# Shaping a minibinder for a CheY-like chemotaxis protein

An isoleucine in a loop of the target sits where both helices of a 63-residue minibinder can reach it. Nearby, the target's helices offer hydrophobic side chains mixed with charged and polar ones. The target is a CheY-like chemotaxis protein from Flavobacteriales.

Target sequence: MSYHRILQIDDDSDDCELFLEALEAVSTVNYTAIYNPIEALRKLLQKEIEPDIIFLDLNMPIMSGIEFLTEIKKDIKLREIPIIIYSTSQLEDIIREAKEYGAQDFISKPNNFNELKNILKQYVVAD

Starting binder: PPKTPAEREARKAELRAEIAVVKGKIYAFMANHDMRNLSPGQEAYFGSLIDAADRIMDEYKAL

Co-folded model of the target and the binder:
């Protein structure tokens, strides 16, 4: 499966910039970054953005990624969008919780730019 | 603006409390309205809550 409209929700603008740089190195897909998860939820509910996959940080001080998952899964159309957790956490309990709340996958943010590119190829390069 | 680590942590705690109030209003709004079919007044009100959350988030991140 190859995705074409990427939404990243992460309050850390440096992480978003690095993600976009890696994404552009391996693809030409559409990308939107939103730093405020509440604004992201509003735009999704009002169809101002229509991603086919979401990369979601967990550790956001205003609304956590788990809180965001809870809200988006209440909507019958939005809950079908694959949500990939993209977070610095590596704790198994947190990974299990995110999947229980409906995350499709969990990626720990890599320390290596080439590793990030290889991870993103799995989503945006057709196999 | 807060100048010491202690003052910064105190301001962060205030901002967490402020955002909790705004989040409560946002969640109440979403629970009581069809978000896909809002009136212009409802859209403006919800937008004001988002703007408030953005301002709080911006200050929090700057600390």
């Amino acid at each position: 499966m190859s995705y074409h409209r990427i939404l990243q929700i992460d309050d850390d603008s440096d992480d978003c910039e690095l993600f976009l740089e890696a994404l552009e190195a391996v693809s030409t897909v559409n990308y939107t970054a939103i730093y405020n998860p509440i604004e992201a939820l509003r735009k999704l509910l009002q169809k101002e953005i229509e991603p086919d996959i979401i990369f979601l940080d967990l550790n956001m001080p205003i609304m956590s990624g788990i809180e965001f998952l809870t809200e988006i899964k209440k909507d019958i159309k939005l809950r079908e969008i694959p949500i990939i957790i993209y977070s610095t956490s590596q704790l198994e309990d947190i990974i299990r919780e995110a999947k229980e709340y409906g995350a499709q996958d969990f990626i720990s943010k890599p320390n290596n730019f080439n590793e990030l590119k290889n991870i993103l190829k799995q989503y945006v390069v057709a196999d | 603006p807060p100048k010491t680590p202690a003052e910064r942590e105190a301001r962060k705690a205030e901002l967490r409390a402020e955002i909790a109030v705004v989040k409560g209003k946002i969640y109440a709004f979403m629970a009581n309205h069809d978000m896909r079919n809002l009136s212009p007044g409802q859209e403006a009100y919800f937008g004001s809550l988002i703007d408030a959350a953005d301002r709080i988030m911006d200050e929090y991140k700057a600390l």

All structures here are computer models, and all effects on binding are predicted from them rather than measured.

The loop isoleucine is target I62, contacted at the start by binder I19, K23 and M57. Binder I26 and I50 rest against target I38, while the loop between the binder's helices reaches target L45 and D75. Each mutant is made from and compared with the reference, the best design so far. Its changes carry forward only if it becomes the new reference.

## D54->S

D54->S, in the binder's second helix, is expected to make little difference. Aspartate and serine both hydrogen-bond to target N36, which may explain the tie. Binder K61 gains a salt bridge with target D11 to no evident benefit, and the reference keeps D54.

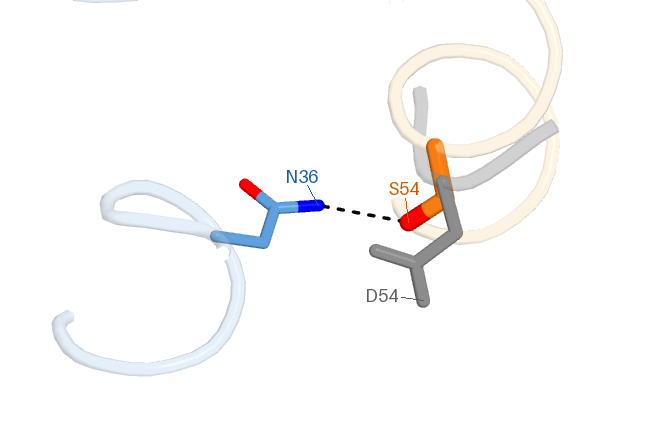
D54->S beside target N36, with the old side chain in gray, the new one in orange and the target in blue. Dashes in these pictures mark polar contacts in a single prediction; the text counts only contacts that most of the models share.

## K23->Y and Y27->I

Together, the first-helix changes K23->Y and Y27->I are expected to hurt. In the reference, K23 touches target I62, hydrogen-bonds to its backbone and pairs with target E67, while Y27 lies against target M63 and E71. The mutant cannot be placed reliably on the target, so its contacts are unknown.

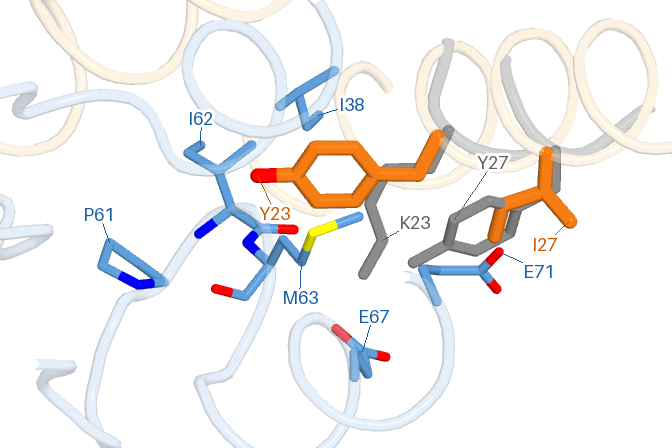
K23->Y and Y27->I, laid onto the reference pose near target I62, M63, E67 and E71.

## Y27->R and D54->N

Combining Y27->R with D54->N is also expected to hurt. A flexible, positive side chain replaces the ring against target M63 and E71, and the partner of target N36 loses its charge. The modelled binding position is too uncertain to show which change matters.

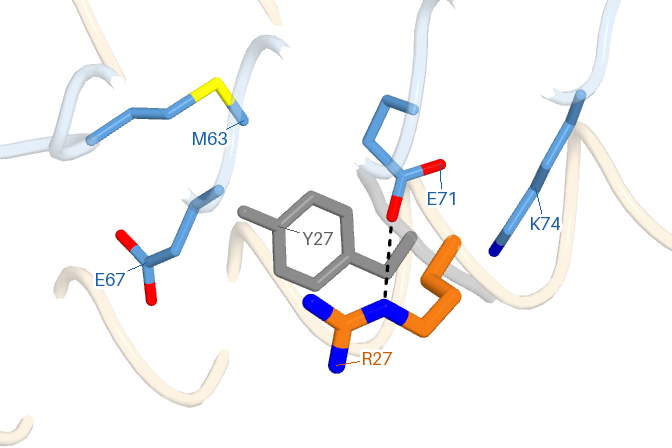
Y27->R near target M63, E67, E71 and K74.

## K23->L and K61->D

The prediction for K23->L with K61->D is that they hurt. Leucine cannot form K23's polar contacts, and aspartate cannot donate the hydrogen bond that K61, at the end of the second helix, gives to the backbone of target D11. Those losses are inferred from chemistry, since no dependable model of the complex emerges.

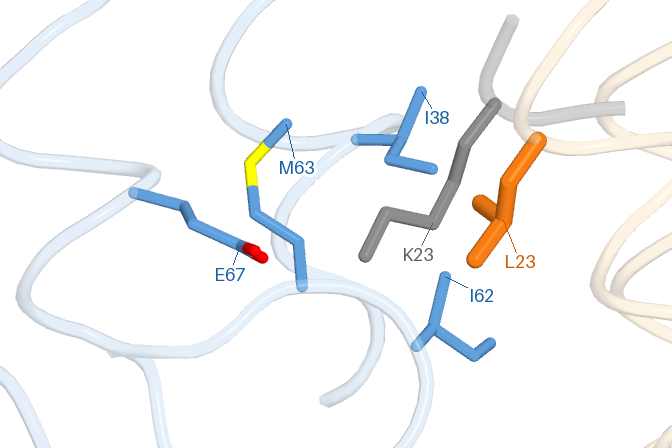
K23->L near target I38, I62, M63 and E67.

## F46->Y

F46->Y, in the second helix, is expected to hurt. Phenylalanine rests against target R42, and tyrosine adds only a hydroxyl. That polar group may be hard to accommodate, but the mutant's uncertain placement leaves the cause open.

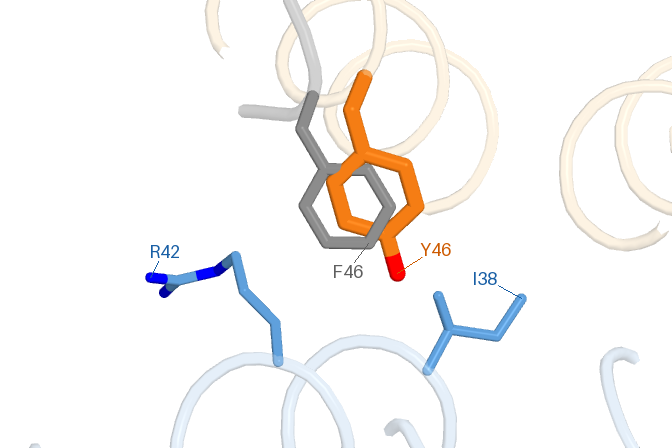
F46->Y beside target I38 and R42.

## M35->L

M35->L, in the binder's loop, is expected to help greatly, and this mutant becomes the reference. Both side chains contact target L45, but L35 adds a hydrogen bond from its backbone to target Q46. Binder R36 now touches target L45, binder E43 bonds to target Q46, and binder F46 reaches target I38.

In exchange, binder Y27 and M30 lose contact with target E71, and M30 also leaves target L41. Leucine is branched and less flexible than methionine, so it may seat the loop more snugly.

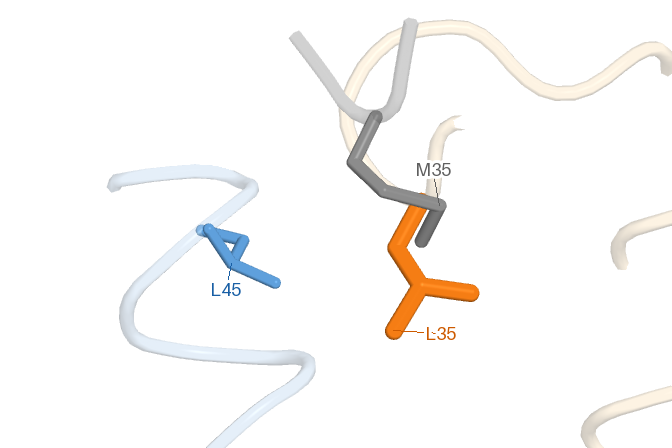
M35->L beside target L45.

## K23->M

On its own, K23->M is expected to hurt. Methionine keeps the contact with target I62 and adds one with target I38, but gives up the salt bridge to target E67. Binder A53 also loses touch with I62. Extra hydrophobic contact seems a poor trade for a positive charge here.

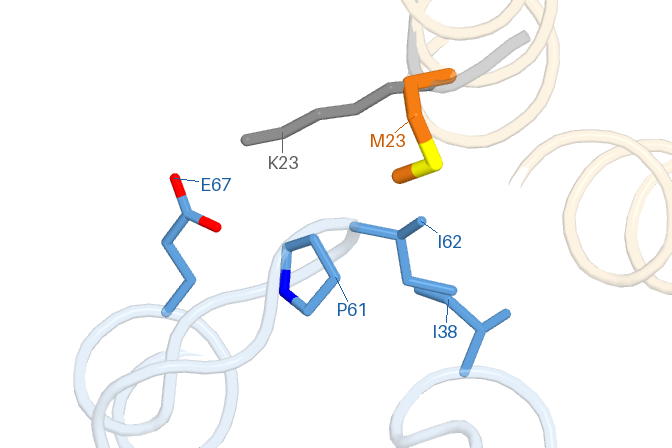
K23->M among target I38, P61, I62 and E67.

## L35->F and I50->W

The mutant carrying L35->F and I50->W is expected to hurt binding. F35 still meets target L45 but lacks the backbone bond to target Q46. In the second helix, I50 contacts target I38 and E39, whereas tryptophan spreads across target I38, L41, R42 and L45.

The binder shifts, parting its I26 from target I38 and its Y27 from target M63. The added bulk may displace it, though neither change is tested alone.

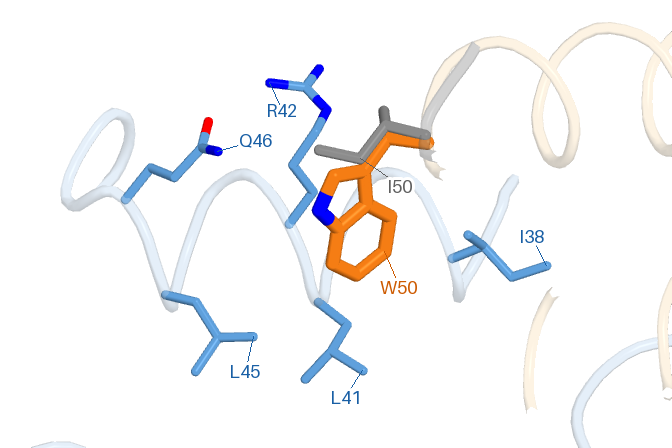
I50->W near target I38, L41, R42, L45 and Q46, with the old binder laid onto the new pose.

## L38->H

The binder loop change L38->H is expected to hurt badly. Leucine only grazes target Q46. Histidine hydrogen-bonds to it, while binder E43 loses its own bond to that glutamine. A new hydrogen bond can come at the cost of an existing one, although this swap hardly explains so large a drop.

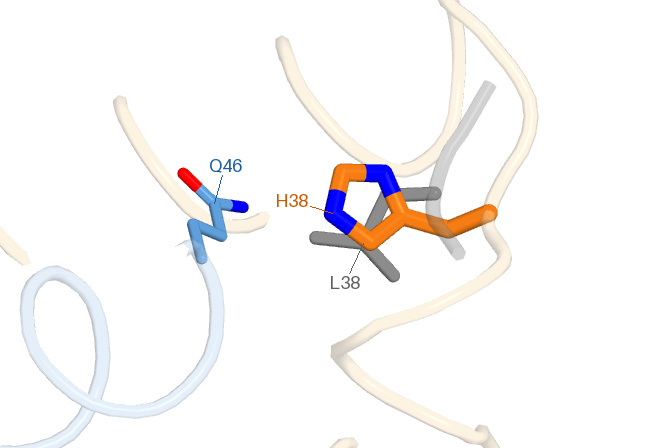
Binder L38->H beside target Q46.

## I19->L and E43->D

I19->L and E43->D are jointly expected to help, and both enter the reference. In the first helix, L19 keeps the contact with target I62 and extends to target P61. In the second, the shorter D43 preserves the hydrogen bond to target Q46 and adds a salt bridge with target R42. Either gain, or both, could be responsible.

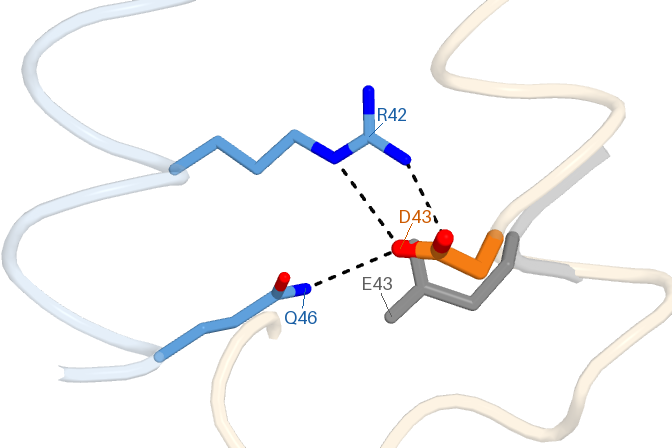
E43->D beside target R42 and Q46.

## K23->N and R36->S

Pairing K23->N with R36->S is expected to hurt. In this reference K23 simply leans on target I62, and asparagine does the same while adding a bond to its backbone. In the binder's loop, serine retains R36's contact with target L45 but loses the salt bridge to target D75. That loss is a plausible cause, though the two changes are not separated.

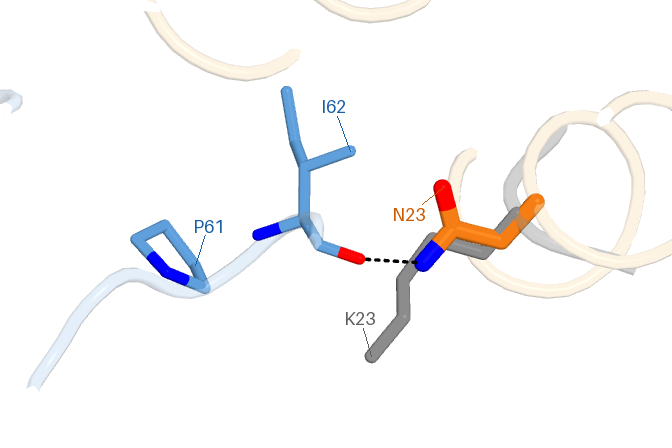
K23->N beside target P61 and I62.

## L19->W

L19->W is expected to hurt. Tryptophan touches target P61 and I62 just as leucine does. Binder Y27 gains a hydrogen bond to the I62 backbone, while binder A53 loses contact with I62. The large ring perhaps disturbs how the helices fit around the target's loop.

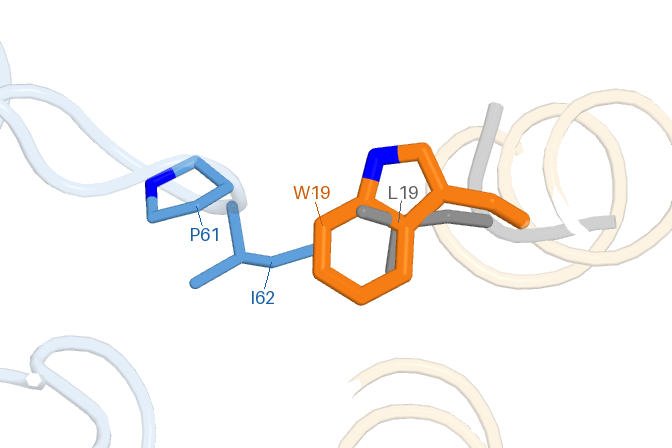
L19->W beside target P61 and I62.

## R36->N and A53->M

Made together, R36->N and A53->M are expected to hurt severely. The short, neutral asparagine scarcely reaches target L45 and D75, so the salt bridge disappears, as does binder L35's backbone bond to target Q46. In the second helix, methionine adds target I38 to alanine's contact with target I62. A loosened binder loop could explain the result, but so could crowding at position 53.

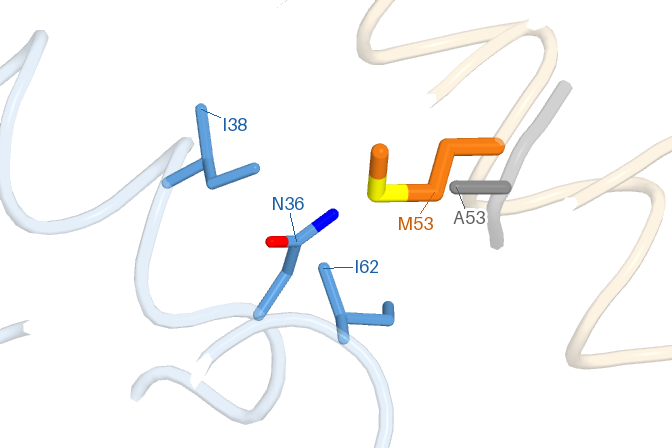
A53->M among target N36, I38 and I62.

## F46->L

F46->L is expected neither to help nor to hurt, so F46 stays. Leucine keeps the contact with target R42 and drops the one with target I38. Set beside the tyrosine mutant, this suggests that being nonpolar matters more here than being aromatic.

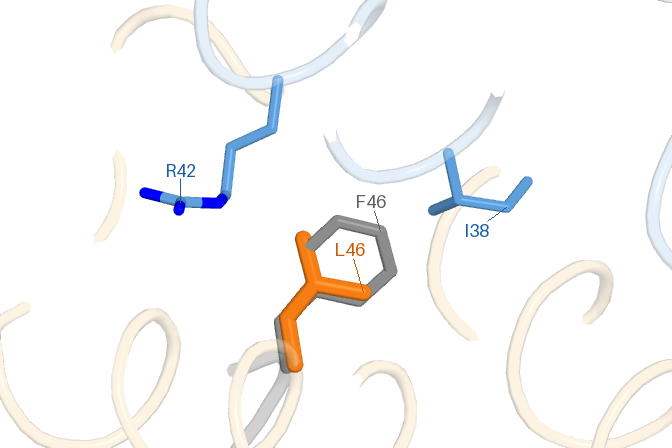
F46->L beside target I38 and R42.

## K23->R

K23->R is expected to help and joins the reference. Where lysine only rests on target I62, arginine also hydrogen-bonds to its backbone and forms a salt bridge with target E67, contacts that lysine makes in the starting design. Arginine's longer reach and broad charged tip probably make it easier to engage both partners.

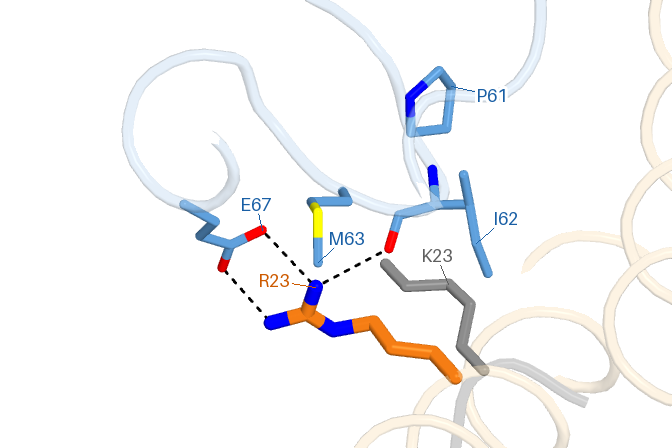
K23->R among target P61, I62, M63 and E67.

## R36->Y

R36->Y is expected to hurt a great deal. Tyrosine touches target L45 and D75 and even hydrogen-bonds to D75, but it cannot form arginine's salt bridge. Binder I26 also loses target I62, and new contacts along the second helix do not compensate. As with serine and asparagine at this position, the missing positive charge is a likely factor.

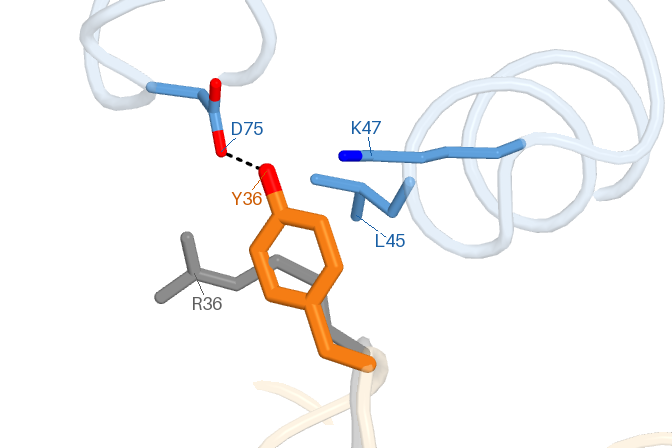
R36->Y near target L45, K47 and D75.

## A53->S

The change A53->S is expected to help, and the reference takes it up. Serine preserves alanine's contact with target I62, and its hydroxyl adds a hydrogen bond to target N36. It appears small enough to gain a polar partner without upsetting the packing.

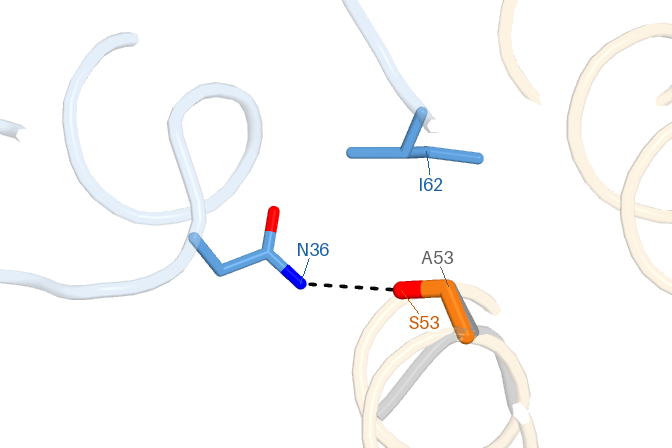
A53->S beside target N36 and I62.

## The resulting design

The best design overall carries I19->L, K23->R, M35->L, E43->D and A53->S. It is predicted to bind far better than the start, and its interface is modelled with confidence.

Final binder: PPKTPAEREARKAELRAELAVVRGKIYAFMANHDLRNLSPGQDAYFGSLIDASDRIMDEYKAL

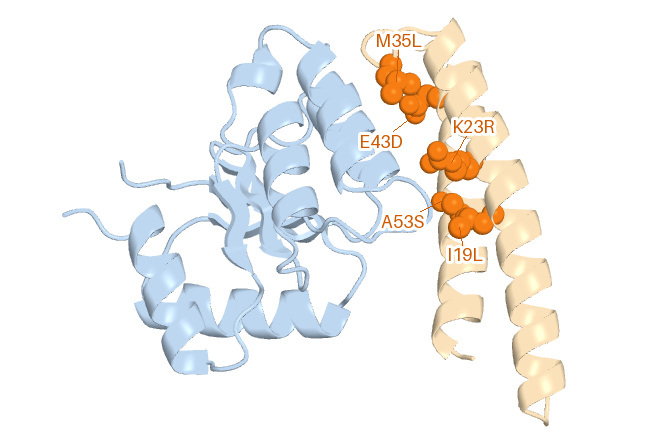
The final complex, with the target in pale blue, the binder in pale orange and the side chains that differ from the start as orange spheres.

## What this target wants from a binder

Around the target's P61, I62 and M63 loop, the predictions favor hydrophobic cover from binder L19, I26, Y27, M30 and M57, with arginine at binder position 23 linking the I62 backbone to target E67. Binder I50 and a nonpolar residue at 46, phenylalanine or leucine, cover the target helix bearing I38 and R42.

In the binder's loop, they favor leucine at 35 against target L45 and arginine at 36 facing target D75. Short polar side chains complete the site: binder D43 toward target Q46, and binder S53 and D54 toward target N36, with serine tolerated at 54 in the starting design.

The predictions argue against neutral residues at binder positions 23 and 36, tryptophan at 19, histidine at 38, tyrosine at 46, and large aromatics at 35 and 50 together. They tend to favor modest changes that add a contact while preserving the charge pairs and hydrogen bonds nearby.